The target was the ORF6C domain-containing protein of an unclassified Clostridium.

Target sequence, possibly a single domain of the protein: MSLIREAVEEIYSHIKRKTFKIFGEIRTAAYVKFCRDVQFDIDSQIKREYGVSSFWEFETEDLADVHDFIDCYTLTRYLDEKIRKEK

Starting minibinder: MYEGLSEEELKKKFEEILEPKIKELVKELLKENPNAEDNDVGKKVFYALEDEIEENVPEEIAELFLDYAFKLITHNIQEFKRIAKEELSQ

In silico complex, binder last:
């Protein structure tokens, strides 16, 4: 596995961990219903922020910024309301 | 069908099954809405596959395959849309 392939896998892993932190528990109706919506939103926002169509376009120098961006991600108002209503 | 395979063998087998299904679903979605955005198409395809995976894949490995599906879709969504549009234009 190349270094860039490992770096891309680490981005996806971080998205998954960030999503879990947002929900806190994985057995709730909110998590079951919306966890993938959040993952797709994070993926979309990374691509929009950095102007890429795929994480393979990142250079090694970009990776720390991308991980910081994921850490700073916050839910849209729409997703936040949907998740809070489901408990 | 999935029993007795290593995790890597299961990943390869499931990717071979998933890719044709993803391509067909993307084509159907773009036929209905040619201007659908990547995120909207990707989510709809993912949720359609989720139903099939939960029905046909042992629960203990289903999450692994859903993670693979997410990556396959999000990594390739623009290429899948390009292929679909090309096929629909024929």
């Amino acid at each position: 596995m190349s270094l860039i392939r490992e770096a891309v896998e680490e981005i996806y892993s971080h998205i998954k961990r960030k999503t879990f932190k947002i929900f806190g528990e994985i057995r709730t109706a909110a998590y079951v219903k919306f966890c993938r919506d959040v993952q797709f939103d994070i993926d979309s926002q990374i691509k929009r922020e950095y102007g890429v169509s795929s994480f393979w376009e990142f250079e090694t120098e970009d990776l720390a910024d991308v991980h910081d961006f994921i850490d700073c991600y916050t839910l849209t108002r729409y997703l936040d309301e949907k998740i809070r209503k489901e408990k | 069908m999935y029993e007795g395979l290593s995790e890597e063998e299961l990943k390869k087998k499931f990717e071979e099954i998933l890719e044709p299904k993803i391509k067909e679903l993307v084509k159907e979605l773009l036929k209905e809405n040619p201007n659908a955005e990547d995120n909207d198409v990707g989510k709809k395809v993912f949720y359609a596959l989720e139903d099939e995976i939960e029905e046909n894949v042992p629960e203990e490995i289903a999450e692994l395959f859903l993670d693979y599906a997410f990556k396959l879709i999000t990594h390739n969504i623009q290429e899948f849309k390009r292929i679909a549009k090309e096929e629909l234009s024929q």

All structures were computed, and each mutation's effect was judged from the predicted interface rather than measured.

The first design introduced F46R and Y47F into the starting binder, and the predicted effect was strongly negative. Both positions lay in binder helix 2, where Phe46 had rested against target Arg36 and Phe40, and Tyr47 had hydrogen-bonded to the side chain and backbone of target Asp37. The variant could not be placed reliably. A positive charge beside target Arg36 and removal of the tyrosine hydroxyl were both plausible causes.

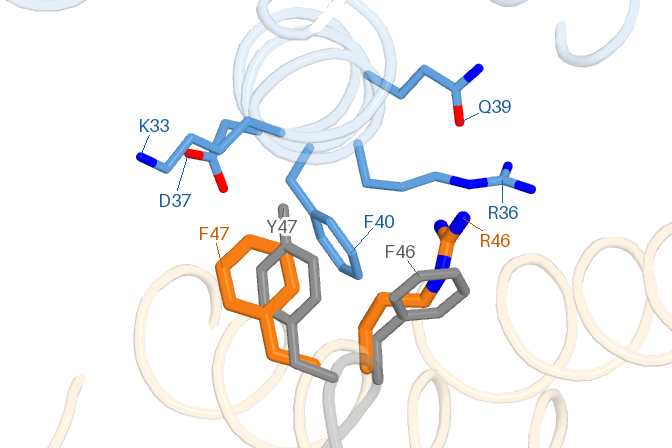
F46R and Y47F overlaid on the earlier pose, with old side chains in gray, new ones in orange and target residues, including Arg36, Asp37 and Phe40, in blue. The close-ups each come from a single predicted structure, whose polar contacts are dashed; the discussion ignores those that don't recur across predictions.

Combining N39F with T74F gave a large predicted loss. Binder Asn39, in helix 2, had only grazed the target, whereas Thr74, in helix 3, had hydrogen-bonded to target Tyr12 and fitted against Phe40 and Asp43. No dependable complex emerged, perhaps because a phenyl ring was too bulky for the threonine's site and could not replace its hydroxyl.

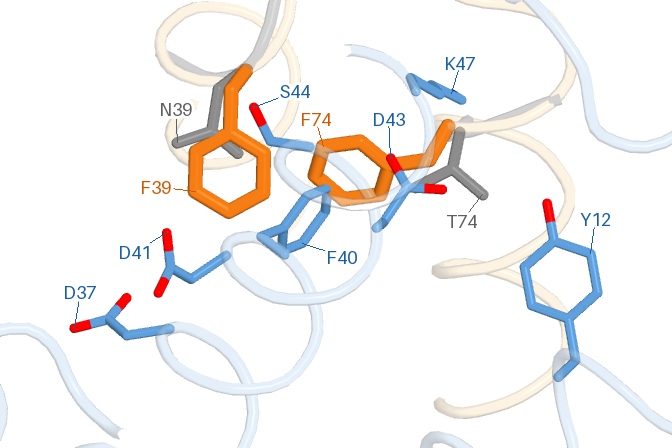
N39F and T74F superimposed on the earlier pose, near target Tyr12, Phe40, Asp41 and Asp43.

L66M with F70M, both in helix 3, was expected to reduce affinity sharply. Binder position 66 stayed marginal to target Arg36. Met70 kept the contacts of Phe70 with target Gln39 and Phe40 but lost Tyr12, suggesting that the ring was better at bridging the two aromatic residues. Binder Tyr47 also lost its bond to the target Asp37 backbone, and new packing against target Ser44 and Ser53 did not compensate.

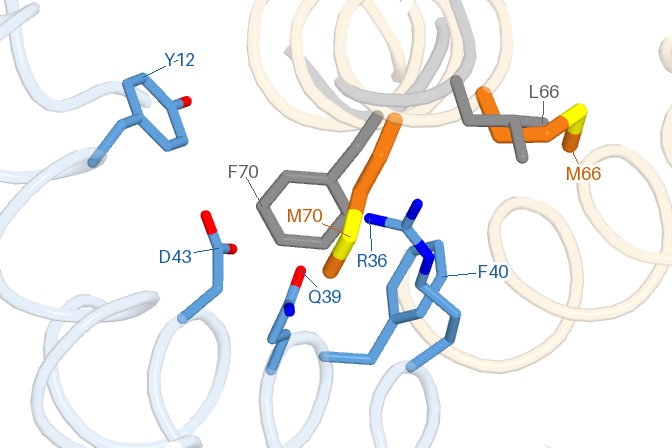
L66M and F70M with target Tyr12, Arg36, Gln39 and Phe40.

The helix 3 mutations K71V and I73V were predicted to be harmful. Binder Val71 still touched target Tyr12 but could not form the lysine's salt bridge with target Glu9, while binder Val73 gave up a faint contact with target Phe40. The missing charge pair seemed the likelier cause.

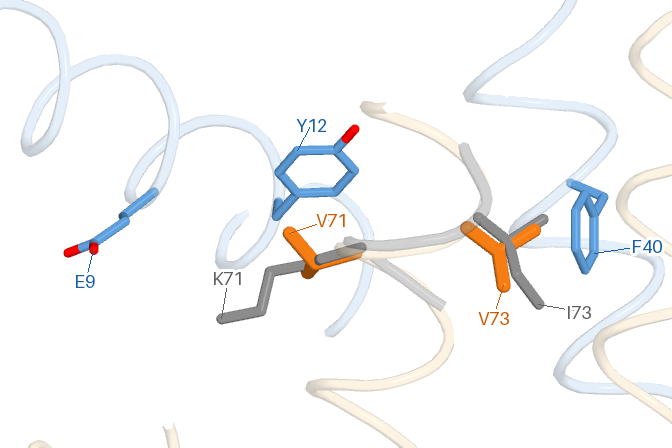
K71V and I73V beside target Glu9, Tyr12 and Phe40.

A design carrying L66Y and F70Q had a strongly negative predicted effect, and its position on the target was uncertain. A polar amide was probably a poor substitute for binder Phe70 against target Tyr12 and Phe40, although the larger side chain at binder position 66 may have contributed.

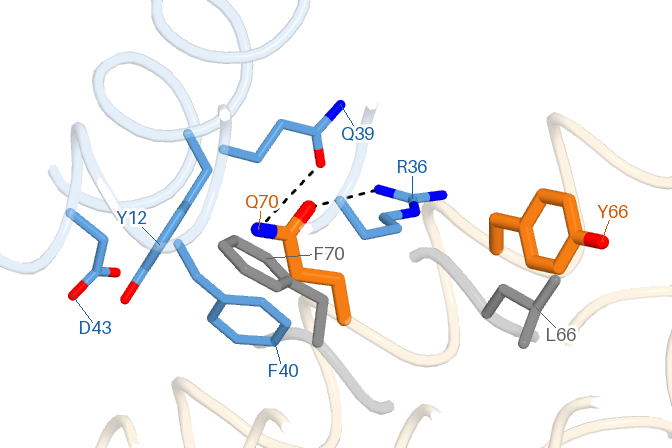
L66Y and F70Q near target Tyr12, Arg36, Gln39 and Phe40.

N39K with H75Q was expected to enhance affinity. Where Asn39 had hardly reached the target, binder Lys39 lay along target Phe40 and Ser44 and formed a salt bridge with Asp41, as suited a long chain with a positive tip. In helix 3, binder His75 had packed against and hydrogen-bonded to target Trp56. Gln75 retained that packing, extended it to target Tyr12, Ser54 and Phe55, and hydrogen-bonded to Tyr12, Ser54 and the Phe55 backbone. Its flexible amide, both donor and acceptor, appeared well matched to this site. Neither mutation was tested alone, and both were carried forward in what became the current lead.

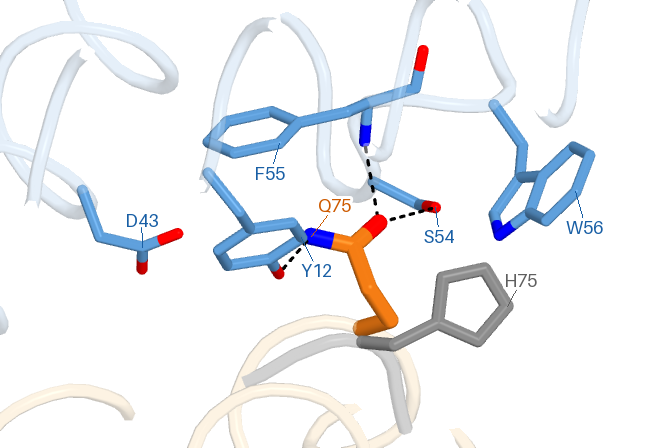
H75Q among target Tyr12, Ser54, Phe55 and Trp56.

Adding K43R and K71A to the current lead produced a predicted loss. In helix 2, binder Arg43 stayed against target Phe40 and turned the lysine's packing with Asp37 into a salt bridge. Binder Ala71 still contacted target Tyr12 but lost the pairing with Glu9, and binder Ile73 no longer packed against target Phe40. These losses may have outweighed both the arginine's interaction and a new salt bridge from binder Glu63 to target Lys16.

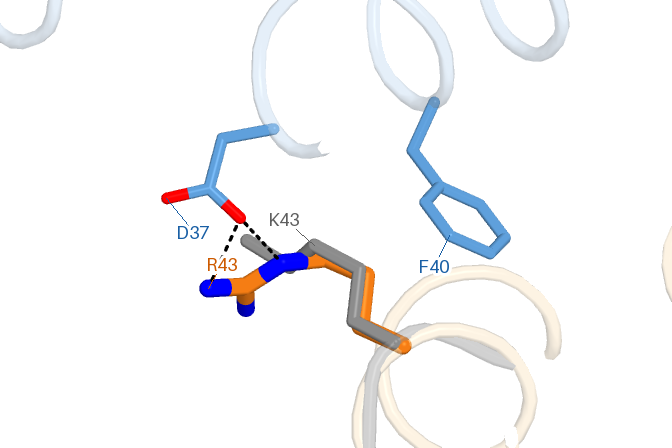
K43R beside target Asp37 and Phe40.

D67N and F70K together were predicted to be very harmful, leaving no credible binding mode. In helix 3, binder Asp67 had formed salt bridges with target Lys16 and Arg36. Neutralizing it while replacing binder Phe70 with a cation probably spoiled both the charge match and the aromatic packing.

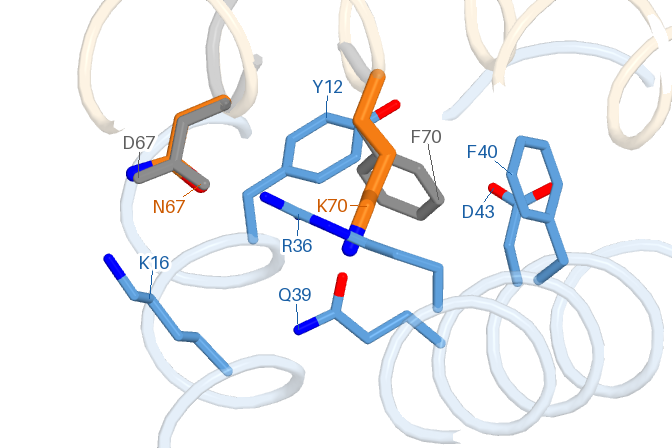
D67N and F70K overlaid on the earlier pose, with target Tyr12, Lys16, Arg36 and Phe40.

For I73N with T74V, the predicted loss was large. Binder Asn73 only brushed target Phe40, against which isoleucine had packed. Val74 preserved the threonine's packing and its backbone hydrogen bond to target Lys47, but had no hydroxyl to offer target Tyr12. Binder Lys39 also disengaged from target Phe40, Asp41 and Ser44, so the disturbance appeared to extend to helix 2.

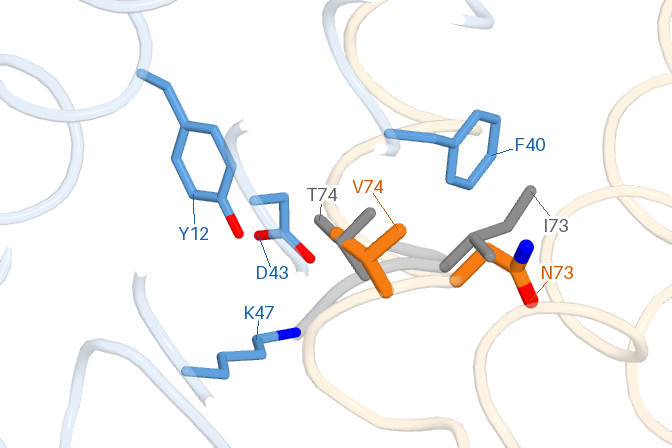
I73N and T74V with target Tyr12, Phe40, Asp43 and Lys47.

The next design, K43E with Q75E, was expected to reduce affinity greatly. Its placement was unreliable, but the earlier contacts suggested repulsion between binder Glu43 and target Asp37. Glutamate at binder position 75 also lacked the hydrogen-bond donor that glutamine had offered near target Tyr12 and Ser54.

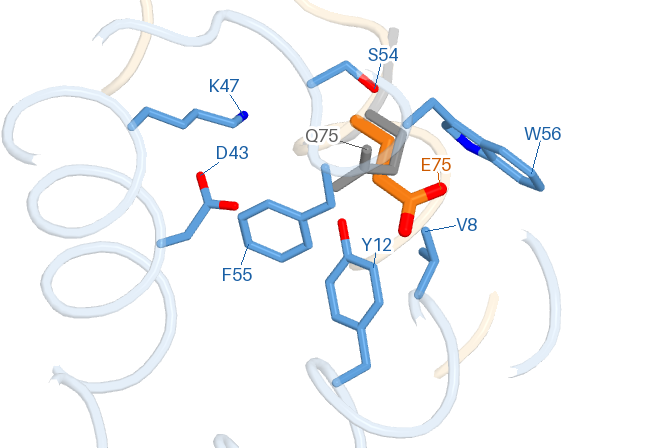
Q75E superimposed on the earlier pose, among target Tyr12, Asp43, Ser54, Phe55 and Trp56.

K39M and Y47S had a negative predicted effect. Binder Met39 still met target Phe40 but lost the Asp41 salt bridge and the Ser44 contact. Binder Ser47 was apparently too short to reach target Arg36 and Asp37 as tyrosine had. Elsewhere, binder Glu63 paired with target Lys16, and binder Ile73 lost its packing against target Phe40.

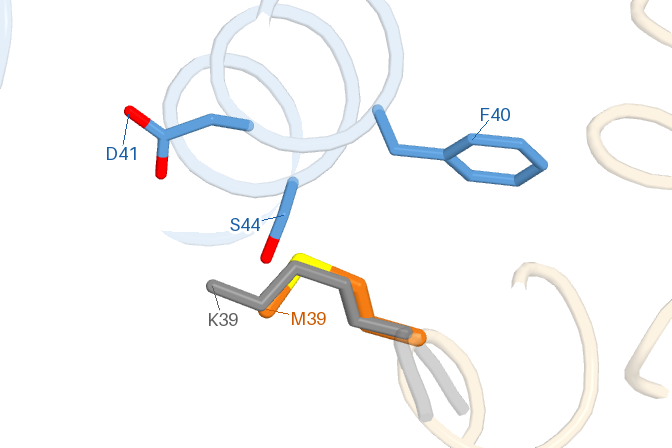
K39M near target Phe40, Asp41 and Ser44.

The design with K43E and F70M gave a large predicted loss against the current lead, and no trustworthy complex was obtained. Each mutation had already appeared in an unfavorable design, and their combination plausibly added repulsion from target Asp37 to weaker packing against target Tyr12.

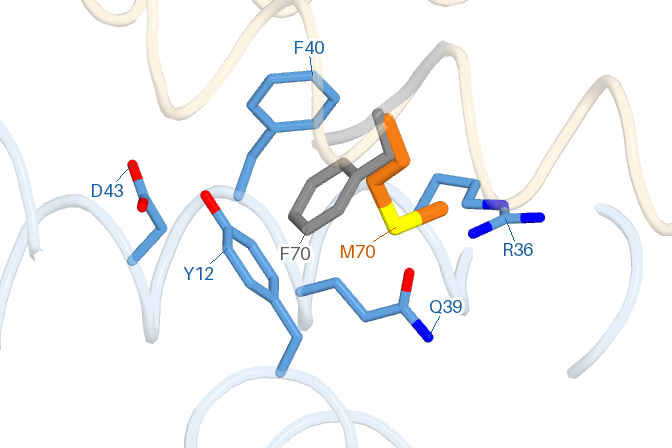
F70M overlaid on the earlier pose, with target Tyr12, Arg36, Gln39 and Phe40.

K71I paired with Q78E was predicted to be harmful. Binder position 78, in helix 3, remained at the fringe of target Ser53. Binder Ile71, like valine and alanine before it, kept target Tyr12 but lost Glu9, strengthening the inference that the lysine's charge mattered. Binder Lys39 lost its contacts too, while binder Glu63 and Asp67 engaged target Lys16 more closely.

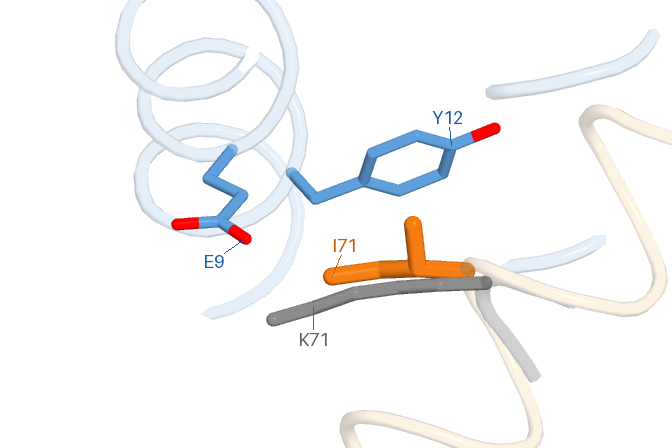
K71I beside target Glu9 and Tyr12.

E19T in helix 1 and A62I in helix 3 yielded a predicted gain. Neither binder position made a persistent target contact before or after mutation. Binder Glu63 gained a salt bridge with target Lys16, but this had also appeared in unfavorable designs, so the contacts did not fully explain the result. This design became the current lead, retaining N39K and H75Q.

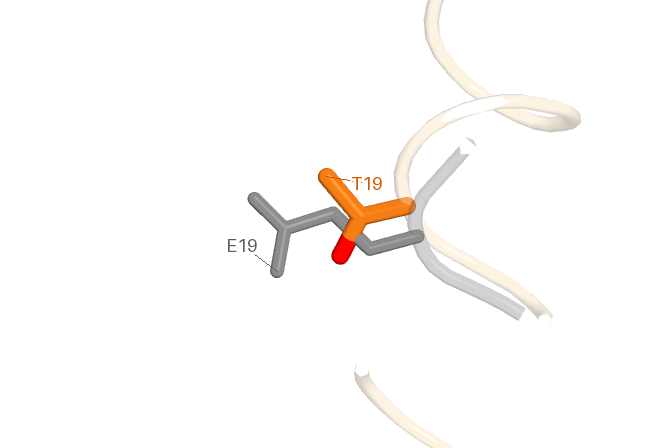
E19T, with no target residue close enough to be drawn.

On that background, G42M with Q75F had a strongly negative predicted effect. In helix 2, binder Met42 pressed against target Phe40, which glycine had scarcely touched, while binder Lys39 lost its contact with that ring. Binder Phe75 met target Val8 and Trp56 but forfeited the glutamine's hydrogen bonds. The added hydrophobic contact seemed a poor exchange for this polar network.

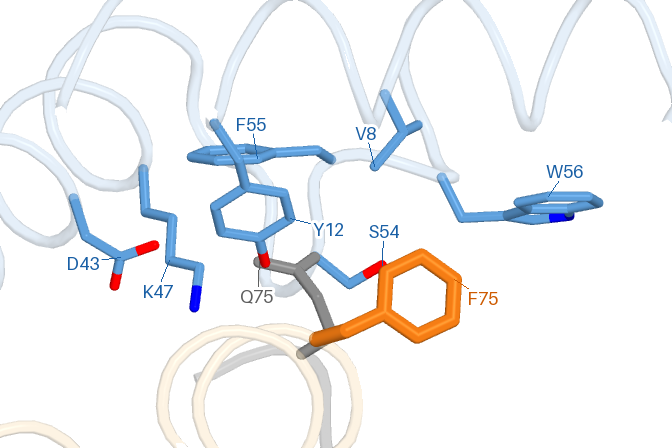
Q75F among target Val8, Tyr12, Ser54, Phe55 and Trp56.

K43W and Y47N were expected to reduce affinity substantially, and the binder found no well-defined position. Tryptophan may have crowded the site of binder Lys43 against target Asp37 and Phe40, while asparagine probably lacked the reach of binder Tyr47 toward target Arg36 and Asp37.

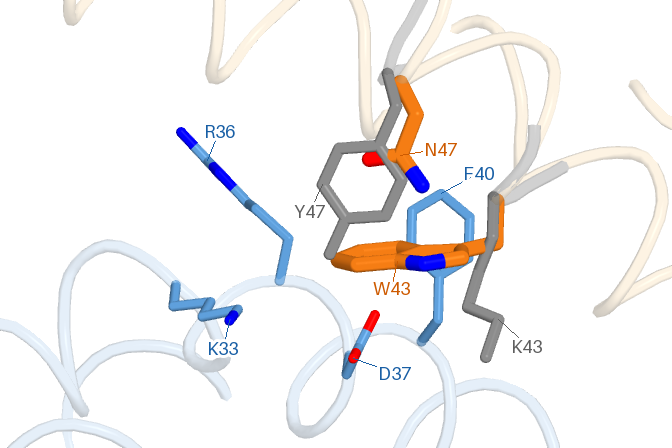
K43W and Y47N overlaid on the earlier pose, with target Lys33, Arg36, Asp37 and Phe40.

With E63W and L66N, the design suffered a large predicted loss and could not be positioned with confidence. Binder Trp63 removed the carboxylate that had paired with target Lys16. Binder Leu66 had made little contact with the target, so any cost of asparagine there might have come from the binder's own packing or helix stability.

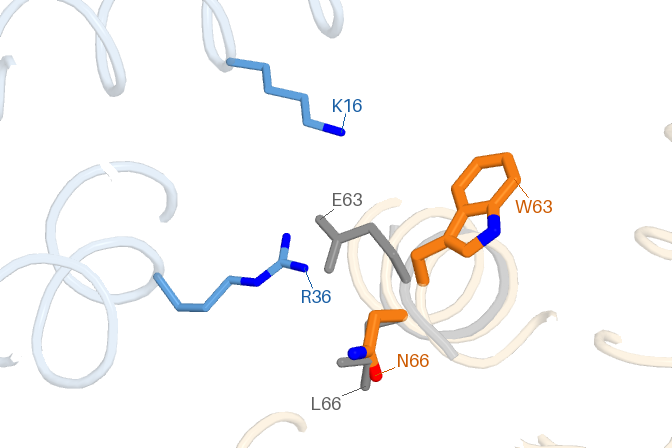
E63W and L66N superimposed on the earlier pose, near target Lys16 and Arg36.

F46D with F70I was predicted to be highly harmful. Both binder phenylalanines had rested on target Phe40, and no reliable complex was modelled without them. A small acid and a branched aliphatic side chain were probably unable to cover the same surface.

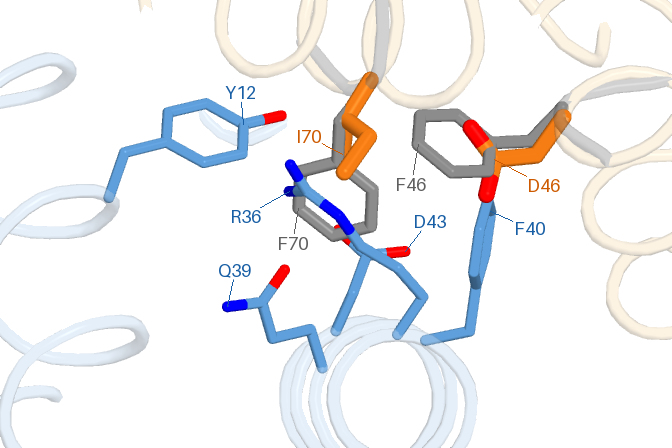
F46D and F70I overlaid on the earlier pose, with target Tyr12, Arg36, Gln39 and Phe40.

The best design overall carried E19T, N39K, A62I and H75Q. Its interface was modelled with confidence, and it represented a predicted gain over the starting binder.

Final sequence: MYEGLSEEELKKKFEEILTPKIKELVKELLKENPNAEDKDVGKKVFYALEDEIEENVPEEIIELFLDYAFKLITQNIQEFKRIAKEELSQ

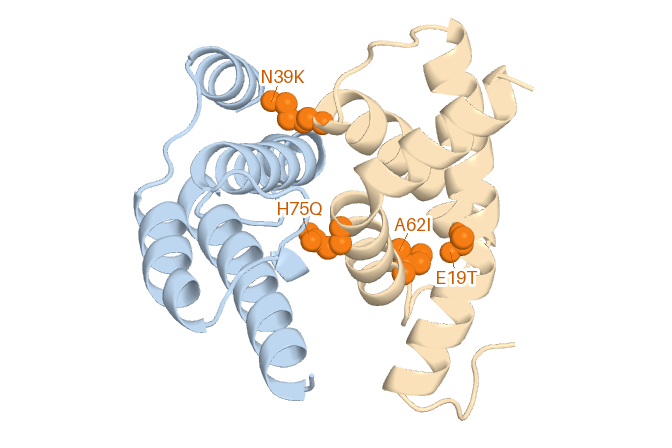
The final complex, with the target in pale blue, the binder in pale orange and side chains that differ from the start as orange spheres.

The predictions favored a binder whose helices 2 and 3 covered target Phe40 and Tyr12 with an aromatic core of binder Phe46 and Phe70. Around it, they favored specific hydrogen bonds: binder Tyr47 to target Asp37, binder Thr74 to target Tyr12, and binder Gln75 to target Tyr12, Ser54 and the Phe55 backbone. The preferred charges complemented the target, with binder lysines at 39, 43 and 71 facing target Asp41, Asp37 and Glu9, respectively, and binder Glu63 and Asp67 facing the basic patch of target Lys16 and Arg36.

The predictions disfavored replacing the core rings, placing an acid at binder position 43, exchanging hydrogen-bonding or charged interface side chains for hydrophobic ones, and shortening binder Tyr47. Because mutations were always made in pairs, these single-position preferences remained inferences, and the predicted gain from binder Thr19 and Ile62 suggested that residues outside the interface also mattered.